Computational notebook: an antibody Fv against a HicB family protein

The target is a HicB family protein from an unclassified member of the Bacteroidota; the sequence used may be one domain of it.

Target sequence: MLKNLTLIVTETKDGWFIGQVAEVPEAISQGKTLDELKENINDALQLIFSVRLDEAKKSLKKTHYKTYDLPFCNV

Starting design, numbered sequentially along each chain, with VH residues marked H: and VL residues marked L:. VH: EVQLVESGGGLVQPGGSLRLSCAASGFTLSYYSIHWVRQAPGKGLEWLGEIKTSRGKTDYADSVKGRFTISADTSKNTAYLQMNSLRAEDTAVYYCARQGVGPSYNYLLYWGQGTLVTVSS VL: DIQMTQSPSSLSASVGDRVTITCRASQDIAFFLAWYQQKPGKAPKLLIYSADNLESGVPSRFSGSGSGTDFTLTISSLQPEDFATYYCQQAFRLPRTFGQGTKVEIK

Folding the sequences together gives this model.
Amino acid sequence: MLKNLTLIVTETKDGWFIGQVAEVPEAISQGKTLDELKENINDALQLIFSVRLDEAKKSLKKTHYKTYDLPFCNV
Amino acid sequence: EVQLVESGGGLVQPGGSLRLSCAASGFTLSYYSIHWVRQAPGKGLEWLGEIKTSRGKTDYADSVKGRFTISADTSKNTAYLQMNSLRAEDTAVYYCARQGVGPSYNYLLYWGQGTLVTVSS
Amino acid sequence: DIQMTQSPSSLSASVGDRVTITCRASQDIAFFLAWYQQKPGKAPKLLIYSADNLESGVPSRFSGSGSGTDFTLTISSLQPEDFATYYCQQAFRLPRTFGQGTKVEIK
Repeated sequence: MLKNLTLIVTETKDGWFIGQVAEVPEAISQGKTLDELKENINDALQLIFSVRLDEAKKSLKKTHYKTYDLPFCNV
Repeated sequence: EVQLVESGGGLVQPGGSLRLSCAASGFTLSYYSIHWVRQAPGKGLEWLGEIKTSRGKTDYADSVKGRFTISADTSKNTAYLQMNSLRAEDTAVYYCARQGVGPSYNYLLYWGQGTLVTVSS
Repeated sequence: DIQMTQSPSSLSASVGDRVTITCRASQDIAFFLAWYQQKPGKAPKLLIYSADNLESGVPSRFSGSGSGTDFTLTISSLQPEDFATYYCQQAFRLPRTFGQGTKVEIK
């Protein structure tokens, strides 16, 4: 089973949602609805992880490597 | 080494069209949102819209919605602003800008130097 | 749309002065506020994000504060290179909106 991340959510007085991912605190966003907030948070997470992956590959220079998918599950 | 370079500005008549380019280097465009912001001579900054390039999702300010179209060609690492039905009040320096990563995600971290669009008879 | 109102529209100050610029949002924007510096003929430069976080490479004499609707940019000891126009921008709702700018002139 995939493990979910934890989205910490607060509301403004106007009823807008603000969220931050507990496990990835750089991912902060907002939305009019919880669904919109989750969509924006997913966009932020995808950017963060894409950049981290790209940086990791660049640090390997011309080193031969392979990649594999690693599902993150409860032990 | 992150750079954005706008091009395609110039003189155009009212009602005309112009396409601006935003050539990106030092980063992979398809990961990021690209924003367009303009500044009329002697005036403040006006946000025009953005494209989330990974999803092709666009959002526009009301002042340009229906007349301007933001797009991206990830194979050329370039974003575009198609401007139609131009008016004198569209005269401005046009900037493209890229969002930050992580804590600065919602803000405009890298900017091009701008390209001037003059709409005049 | 969320209107951003800066105060003052311009100011003159001497090198070494403490300068304070304020920005008021027409609606609650929590901490989703940025400050940009723009020098003549140049693109804006991000100084502060999320109300009080200093962007990398920005001198520590710059600081930000506030939340909700009232925000402040402070330059603790004005330097000659700080001659510029400063803009606040809300990043909470679409469309993104900027304040009208504050021009800082060195006496």

All structures and binding effects described here are inferred by computation; none has been observed in an experiment.

1. The starting design is the first template, and the edit is H:N106M/L:F31R/L:R93G. In CDR-H3, the side chain of H:Asn106 hydrogen-bonds to the backbone of target Ile28. In CDR-L1, L:Phe31 lies against target Ile18 and Ile28. In CDR-L3, L:Arg93 forms a salt bridge with target Asp14 and rests on target Trp16. The triple edit is computed to be unfavorable, so the template stays as it is. H:Met106 only grazes target Ile28 and Gln30, while L:Arg31 and L:Gly93 make no lasting contact with the target. A polar, a hydrophobic and a charged interaction all disappear at once, which probably explains the loss, though not each edit's share of it.

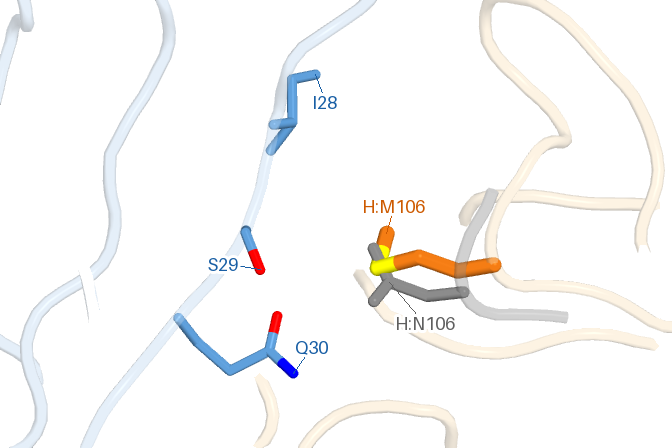
Close-up of H:N106M with target Ile28, Ser29 and Gln30; the old side chain is gray, the new one orange and the target's residues blue. The close-ups each come from a single predicted structure, whose polar contacts are dashed; some don't hold up in repeat predictions, and the text doesn't count them.

2. The next edit is L:F92L, in CDR-L3. L:Phe92 covers target Trp16, Ile18 and Gln30, and its backbone hydrogen-bonds to Gln30. The edit is predicted to be helpful, and L:Leu92 enters the template. The new side chain keeps Trp16 and Gln30, trades Ile18 for target Thr12, and leaves the backbone bond intact. Nearby, H:Asn106 gains a hydrogen bond to Gln30, and the side chain of L:Asp28 gains one to the backbone of target Lys13. Leucine is smaller than phenylalanine but still hydrophobic, and may simply fit this patch better.

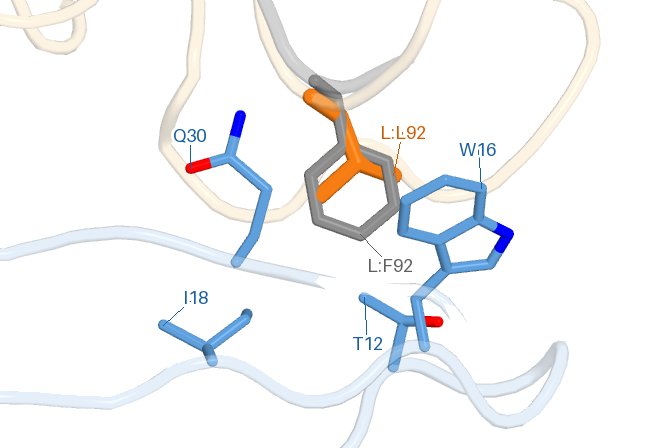
Close-up of L:F92L with target Thr12, Trp16, Ile18 and Gln30.

3. This step tests H:S54R in CDR-H2, where H:Ser54 has no lasting contact with the target. The edit is predicted to be harmless, with no clear change either way, and the template is kept. H:Arg54 does find partners: it lies along target Gln46 and hydrogen-bonds to target Ser50. The contacts alone do not show why these additions bring no computed gain.

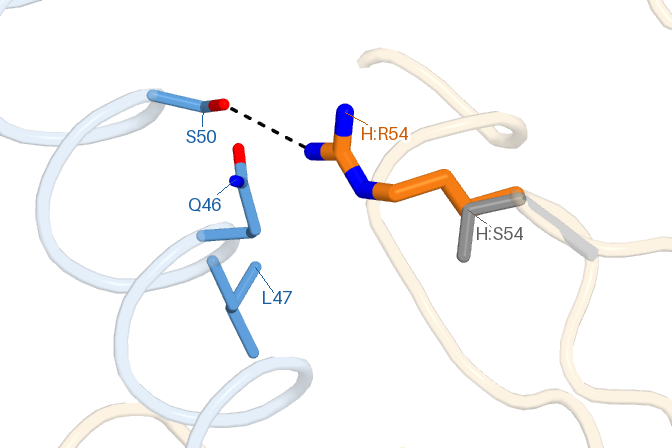
Close-up of H:S54R with target Gln46, Leu47 and Ser50.

4. Here the edit is H:N106R/L:L92F. In the template, H:Asn106 hydrogen-bonds to both the backbone of target Ile28 and Gln30. L:Leu92 covers target Thr12, Trp16 and Gln30, with its backbone bonded to Gln30. The pair is computed to be strongly unfavorable, and the template does not change. H:Arg106 hydrogen-bonds to target Ser29 and Gln30 but gives up Ile28, while L:Phe92 returns to its original contacts. Farther off, H:Tyr32 leaves target Leu47 and H:Arg55 loses its salt bridge with target Glu39. The light-chain edit only undoes step 2, so the size of the drop suggests that the larger, charged arginine also costs something.

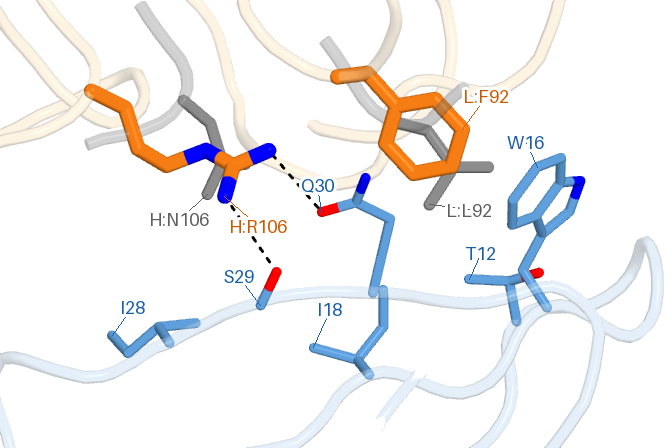
Close-up of L:L92F and H:N106R with target Thr12, Trp16, Ile18, Ile28, Ser29 and Gln30.

5. The edit H:Y31H/H:P103Y spans two loops. H:Tyr31, in CDR-H1, touches target Ser50 and Asp54; H:Pro103, in CDR-H3, touches target Glu26. Together the changes are predicted to be helpful, and both join the template. H:His31 keeps Ser50 but lets go of Asp54, whereas H:Tyr103 reaches across target Pro25, Glu26 and Ile28. The broad aromatic ring at 103 is the likelier source of the gain, since 31 loses contact, but the two edits are not tested apart.

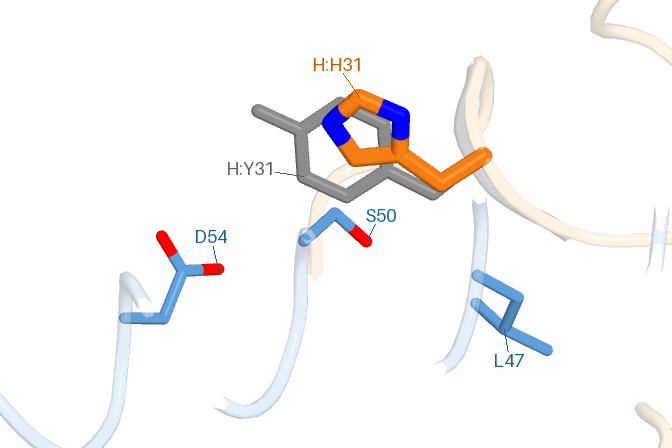
Close-up of H:Y31H with target Leu47, Ser50 and Asp54.

6. Now H:Y32F/L:L92Y is tried. H:Tyr32, in CDR-H1, sits on target Leu47. L:Leu92 covers target Thr12, Trp16, Ile18 and Gln30 and keeps its backbone bond to Gln30. The result is computed to be unfavorable by a wide margin; the template stands. H:Phe32 holds Leu47 and adds target Val51. L:Tyr92 hydrogen-bonds to Thr12 and target Asp14 and retains Gln30, but leaves Trp16 and Ile18. Trading hydrophobic contact for polar contact at L:92 may be the main cost, although the edits come as a pair.

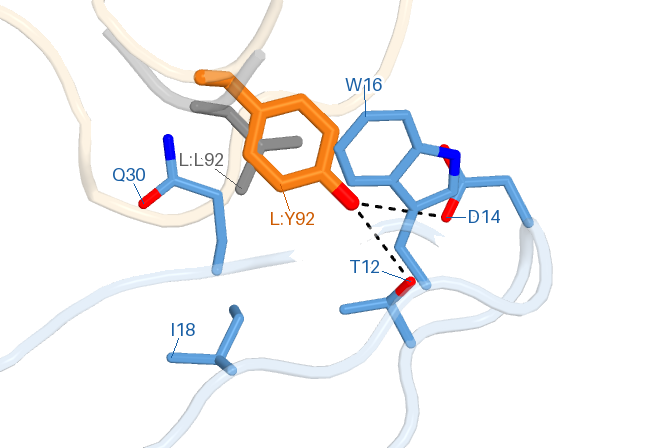
Close-up of L:L92Y with target Thr12, Asp14, Trp16, Ile18 and Gln30.

7. Three loops change in H:K52H/H:Y103W/L:F32Y. H:Lys52, in CDR-H2, lies against target Asp43. H:Tyr103 covers target Pro25, Glu26 and Ile28, and L:Phe32, in CDR-L1, covers target Ile18, Ile28 and Gln30. This combination is predicted to be harmful, and none of it is carried forward. H:His52 has only a faint contact with Asp43. H:Trp103 keeps all three of the tyrosine's neighbors. L:Tyr32 gains a hydrogen bond to Gln30 but loses Ile28. Because position 103 holds its contacts, the loss more likely comes from the other two edits.

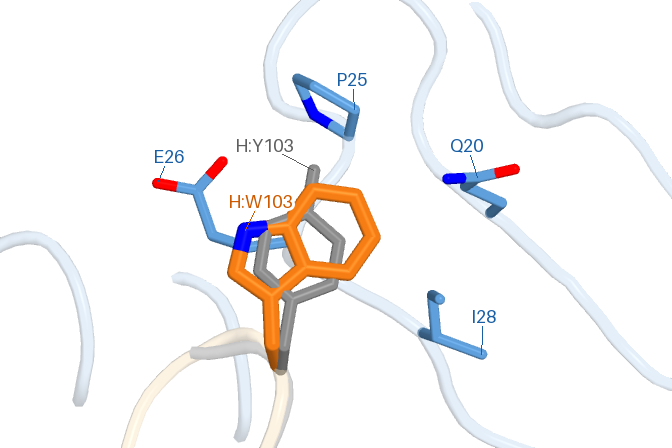
Close-up of H:Y103W with target Gln20, Pro25, Glu26 and Ile28.

8. The edit is H:R55N/L:L92A/L:R93Y. H:Arg55, in CDR-H2, forms a salt bridge with target Asp43. L:Leu92 has the contacts given in step 6, and L:Arg93 rests on target Trp16. The trio is computed to be unfavorable, leaving the template untouched. H:Asn55 makes no lasting contact. L:Ala92 reaches only Trp16, and its backbone bond to Gln30 is gone. L:Tyr93 stays on Trp16 and adds a hydrogen bond to it. A lost charge pair and a shrunken hydrophobic side chain plausibly outweigh that one addition, in proportions that remain unknown.

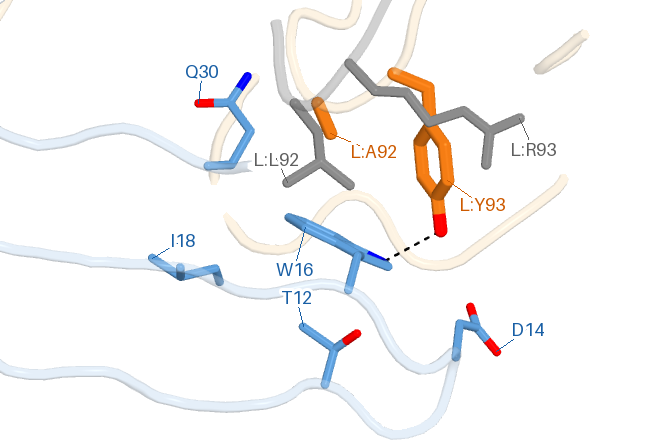
Close-up of L:L92A and L:R93Y with target Thr12, Asp14, Trp16, Ile18 and Gln30.

9. A single edit, L:L92H, replaces the leucine that covers target Thr12, Trp16, Ile18 and Gln30. It is predicted to be very harmful, and L:Leu92 remains in the template. L:His92 keeps Trp16 and the backbone bond to Gln30, but its side chain no longer covers the other residues. H:Asn106 also loses its bond to Gln30. L:Arg93 gains a salt bridge with target Asp14, evidently too little to compensate. Histidine is more polar than leucine, which probably suits this largely hydrophobic patch poorly.

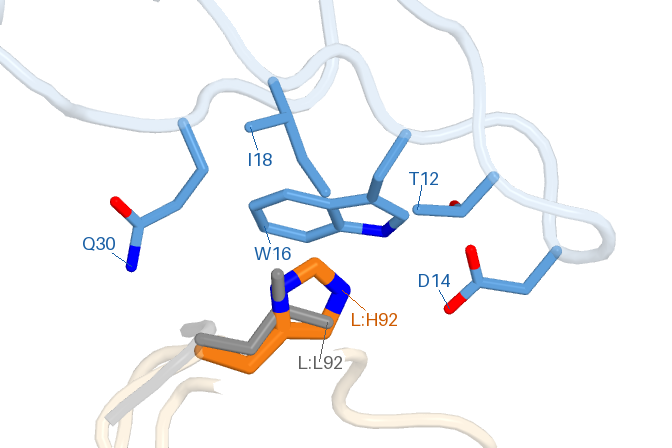
Close-up of L:L92H with target Thr12, Asp14, Trp16, Ile18 and Gln30.

10. The heavy chain takes H:H31W/H:Y32V/H:G100W. H:His31 touches target Ser50, H:Tyr32 sits on target Leu47, and H:Gly100, in CDR-H3, only brushes Leu47. The set is computed to be strongly unfavorable, and the template holds. The modelled complex is too uncertain for any new contact to be trusted. Two bulky tryptophans may crowd this surface, but that is a guess from size alone, and no single edit can be blamed.

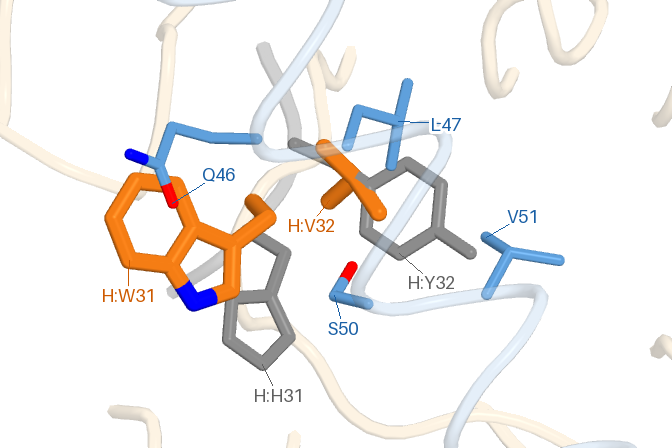
Close-up of H:H31W and H:Y32V with target Gln46, Leu47, Ser50 and Val51.

11. The edit is H:H31R/H:S54R/H:S104T. H:His31 touches target Ser50, while H:Ser54 and H:Ser104, the latter in CDR-H3, have no lasting contact. The trio is predicted to be helpful, and all three changes enter the template. H:Arg31 keeps Ser50 and forms a salt bridge with target Asp54. H:Arg54 forms one with target Asp43 and hydrogen-bonds to target Gln46. H:Thr104 still touches nothing. Positive charge facing acidic residues is a reasonable explanation, though H:S54R alone brought no gain in step 3, and the three are not separated here.

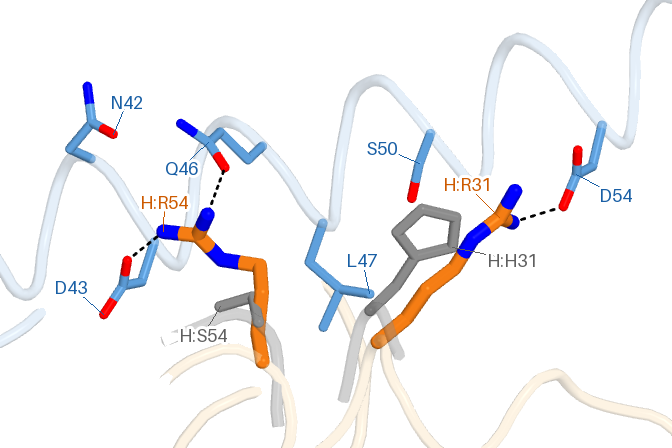
Close-up of H:H31R and H:S54R with target Asn42, Asp43, Gln46, Leu47, Ser50 and Asp54.

12. Two tyrosines change in H:Y32L/H:Y105R. H:Tyr32 sits on target Leu47, and H:Tyr105, in CDR-H3, covers target Ala44 and Leu47. The pair is computed to be unfavorable, so both tyrosines stay. H:Leu32 keeps Leu47. H:Arg105 keeps Ala44 and hydrogen-bonds to target Ser29 and the backbone of target Asn40, but leaves Leu47. Elsewhere, H:Arg31 loses its salt bridge with target Asp54, and H:Asn106 its bond to the Ile28 backbone. Those distant losses may matter as much as the edited residues.

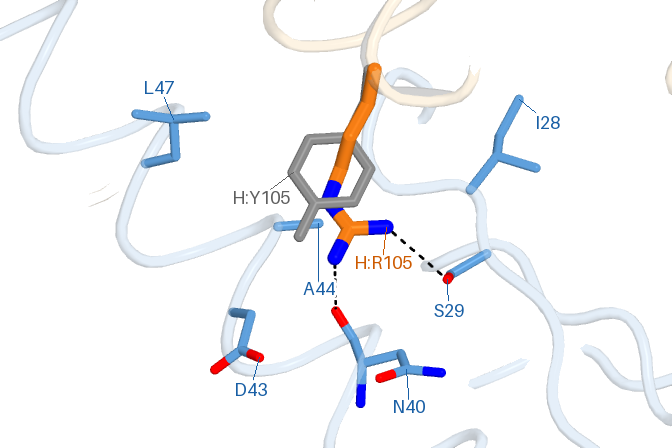
Close-up of H:Y105R with target Ile28, Ser29, Asn40, Asp43, Ala44 and Leu47.

13. H:Y103W is now tested alone. H:Tyr103 covers target Pro25, Glu26 and Ile28. The swap is predicted to be harmless, about level with the template, which keeps its tyrosine. H:Trp103 covers the same three residues, so either large aromatic side chain seems to serve here.

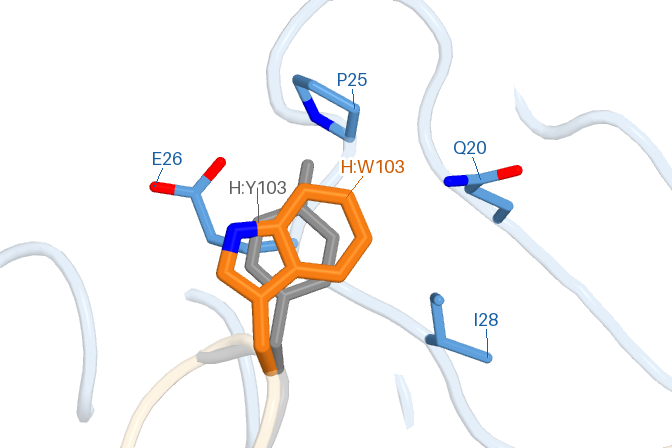
Close-up of H:Y103W with target Gln20, Pro25, Glu26 and Ile28.

14. The edit is H:Y32F/H:Y103R/L:L92F. H:Tyr32 sits on target Leu47, H:Tyr103 has the contacts given in step 13, and L:Leu92 covers target Thr12, Trp16 and Gln30 with its backbone bond in place. Together they are predicted to be harmful, and the template is retained. H:Phe32 keeps Leu47. H:Arg103 holds only Glu26. L:Phe92 keeps every leucine contact and adds target Ile18, yet L:Asp28 loses its contacts with Thr12 and target Lys13. An arginine near Glu26 apparently does not make up for the missing aromatic ring, though the other edits cloud the comparison.

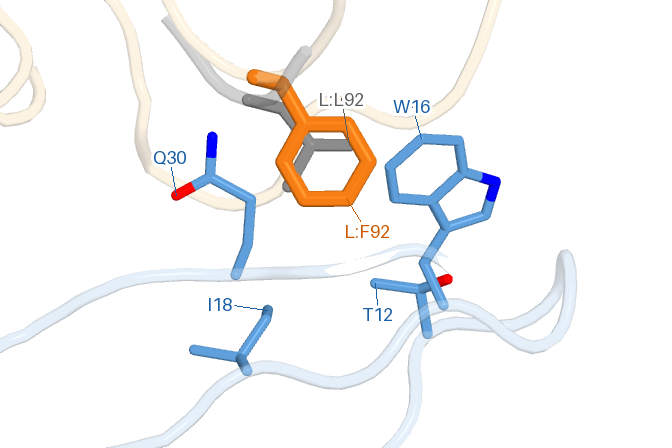
Close-up of L:L92F with target Thr12, Trp16, Ile18 and Gln30.

15. A related set follows: H:G102S/H:Y103N/L:L92F. H:Gly102, in CDR-H3, brushes target Glu26 and Ile48; H:Tyr103 and L:Leu92 are as in step 14. The outcome is computed to be unfavorable, and severely so; nothing is carried forward. H:Ser102 settles on Glu26, but H:Asn103 barely reaches that residue and loses Pro25 and Ile28. L:Phe92 covers target Trp16, Ile18 and Gln30 and keeps its backbone bond. Asparagine is small and polar, a likely poor substitute for tyrosine, but the drop belongs to all three edits.

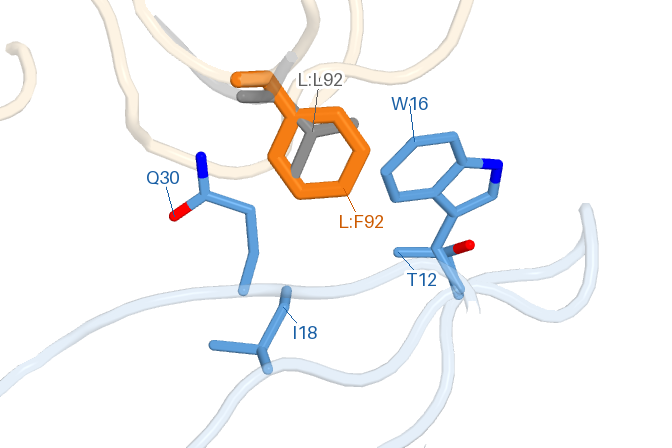
Close-up of L:L92F with target Thr12, Trp16, Ile18 and Gln30.

16. The edit is H:Y32F/H:V101T/L:F31D. H:Tyr32 sits on target Leu47; H:Val101, in CDR-H3, nestles against target Leu47, Ile48 and Val51; L:Phe31 covers target Ile18 and Ile28. The trio is predicted to be harmful, and the template is unchanged. H:Phe32 keeps Leu47, H:Thr101 retains only Val51, and L:Asp31 has no lasting contact. Polar and charged groups replace hydrophobic ones beside hydrophobic target residues, which fits the loss without dividing it.

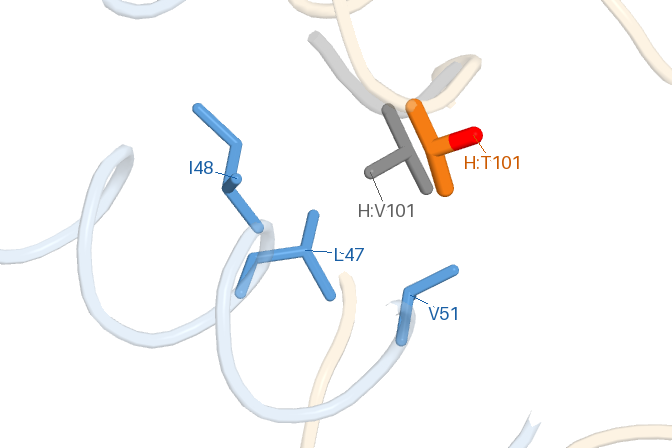
Close-up of H:V101T with target Leu47, Ile48 and Val51.

17. The last edit is H:R31Y/H:R54S. H:Arg31 touches target Ser50 and pairs with target Asp54; H:Arg54 pairs with target Asp43 and hydrogen-bonds to target Gln46. The double edit is computed to be neutral, neither favorable nor unfavorable, and the template keeps its arginines. H:Tyr31 covers Ser50 and Asp54 and hydrogen-bonds to Asp54, while H:Ser54 touches nothing. The tyrosine's contacts may offset the lost charge pairs, so the two arginines do not look indispensable.

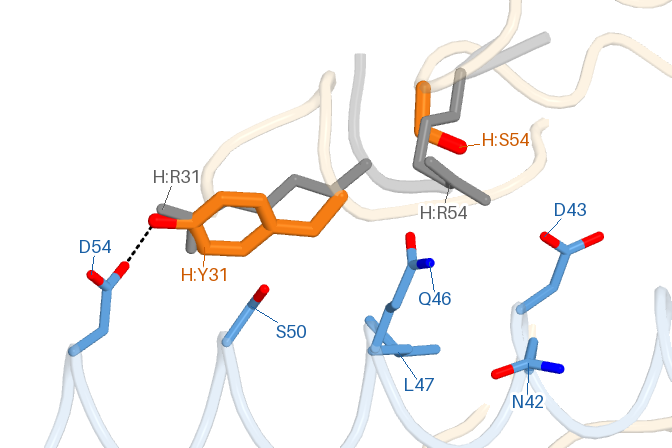
Close-up of H:R31Y and H:R54S with target Asn42, Asp43, Gln46, Leu47, Ser50 and Asp54.

The overall best is the template set in step 11. It carries H:Y31R, H:S54R, H:P103Y, H:S104T and L:F92L, and is predicted to bind far better than the starting design. Final design: VH: EVQLVESGGGLVQPGGSLRLSCAASGFTLSRYSIHWVRQAPGKGLEWLGEIKTRRGKTDYADSVKGRFTISADTSKNTAYLQMNSLRAEDTAVYYCARQGVGYTYNYLLYWGQGTLVTVSS VL: DIQMTQSPSSLSASVGDRVTITCRASQDIAFFLAWYQQKPGKAPKLLIYSADNLESGVPSRFSGSGSGTDFTLTISSLQPEDFATYYCQQALRLPRTFGQGTKVEIK

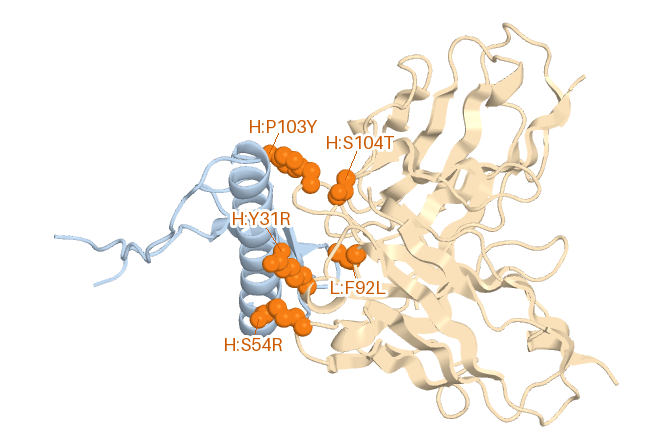
The whole final complex, with the target pale blue, the binder pale orange and the side chains that differ from the start shown as orange spheres.

What this target wants from a binder, as far as the predictions go, is hydrophobic contact at the center and positive charge toward the acidic helix residues. The clearest position is L:92, which faces Thr12, Trp16 and Gln30. Leucine is favored over phenylalanine and histidine in single-edit comparisons, while tyrosine and alanine appear only in losing combinations. At H:103, beside Pro25, Glu26 and Ile28, the predictions favor a large aromatic side chain, tyrosine or tryptophan alike; arginine and asparagine both come with losses.

Other preferences are less certain because the edits were mixed. The models favor keeping H:Val101 against Leu47, Ile48 and Val51, and phenylalanine at L:31 and L:32 near Ile18 and Ile28. They also favor keeping H:Tyr105 on Ala44 and Leu47, and H:Asn106 for its bond to the Ile28 backbone. H:32 needs contact with Leu47, but contact alone is not enough: phenylalanine and leucine both keep it in designs that lose.

Facing Glu39 and Asp43, H:Arg55 is worth keeping. H:31 accepts arginine or tyrosine near Ser50 and Asp54, and arginine at H:54 looks optional. At L:93, arginine is the safer choice, yet its salt bridge with Asp14 also appears in several losing designs and should not be pursued for its own sake. Above all, the predictions advise against putting polar or charged side chains where the binder covers hydrophobic target residues, even when they bring new hydrogen bonds.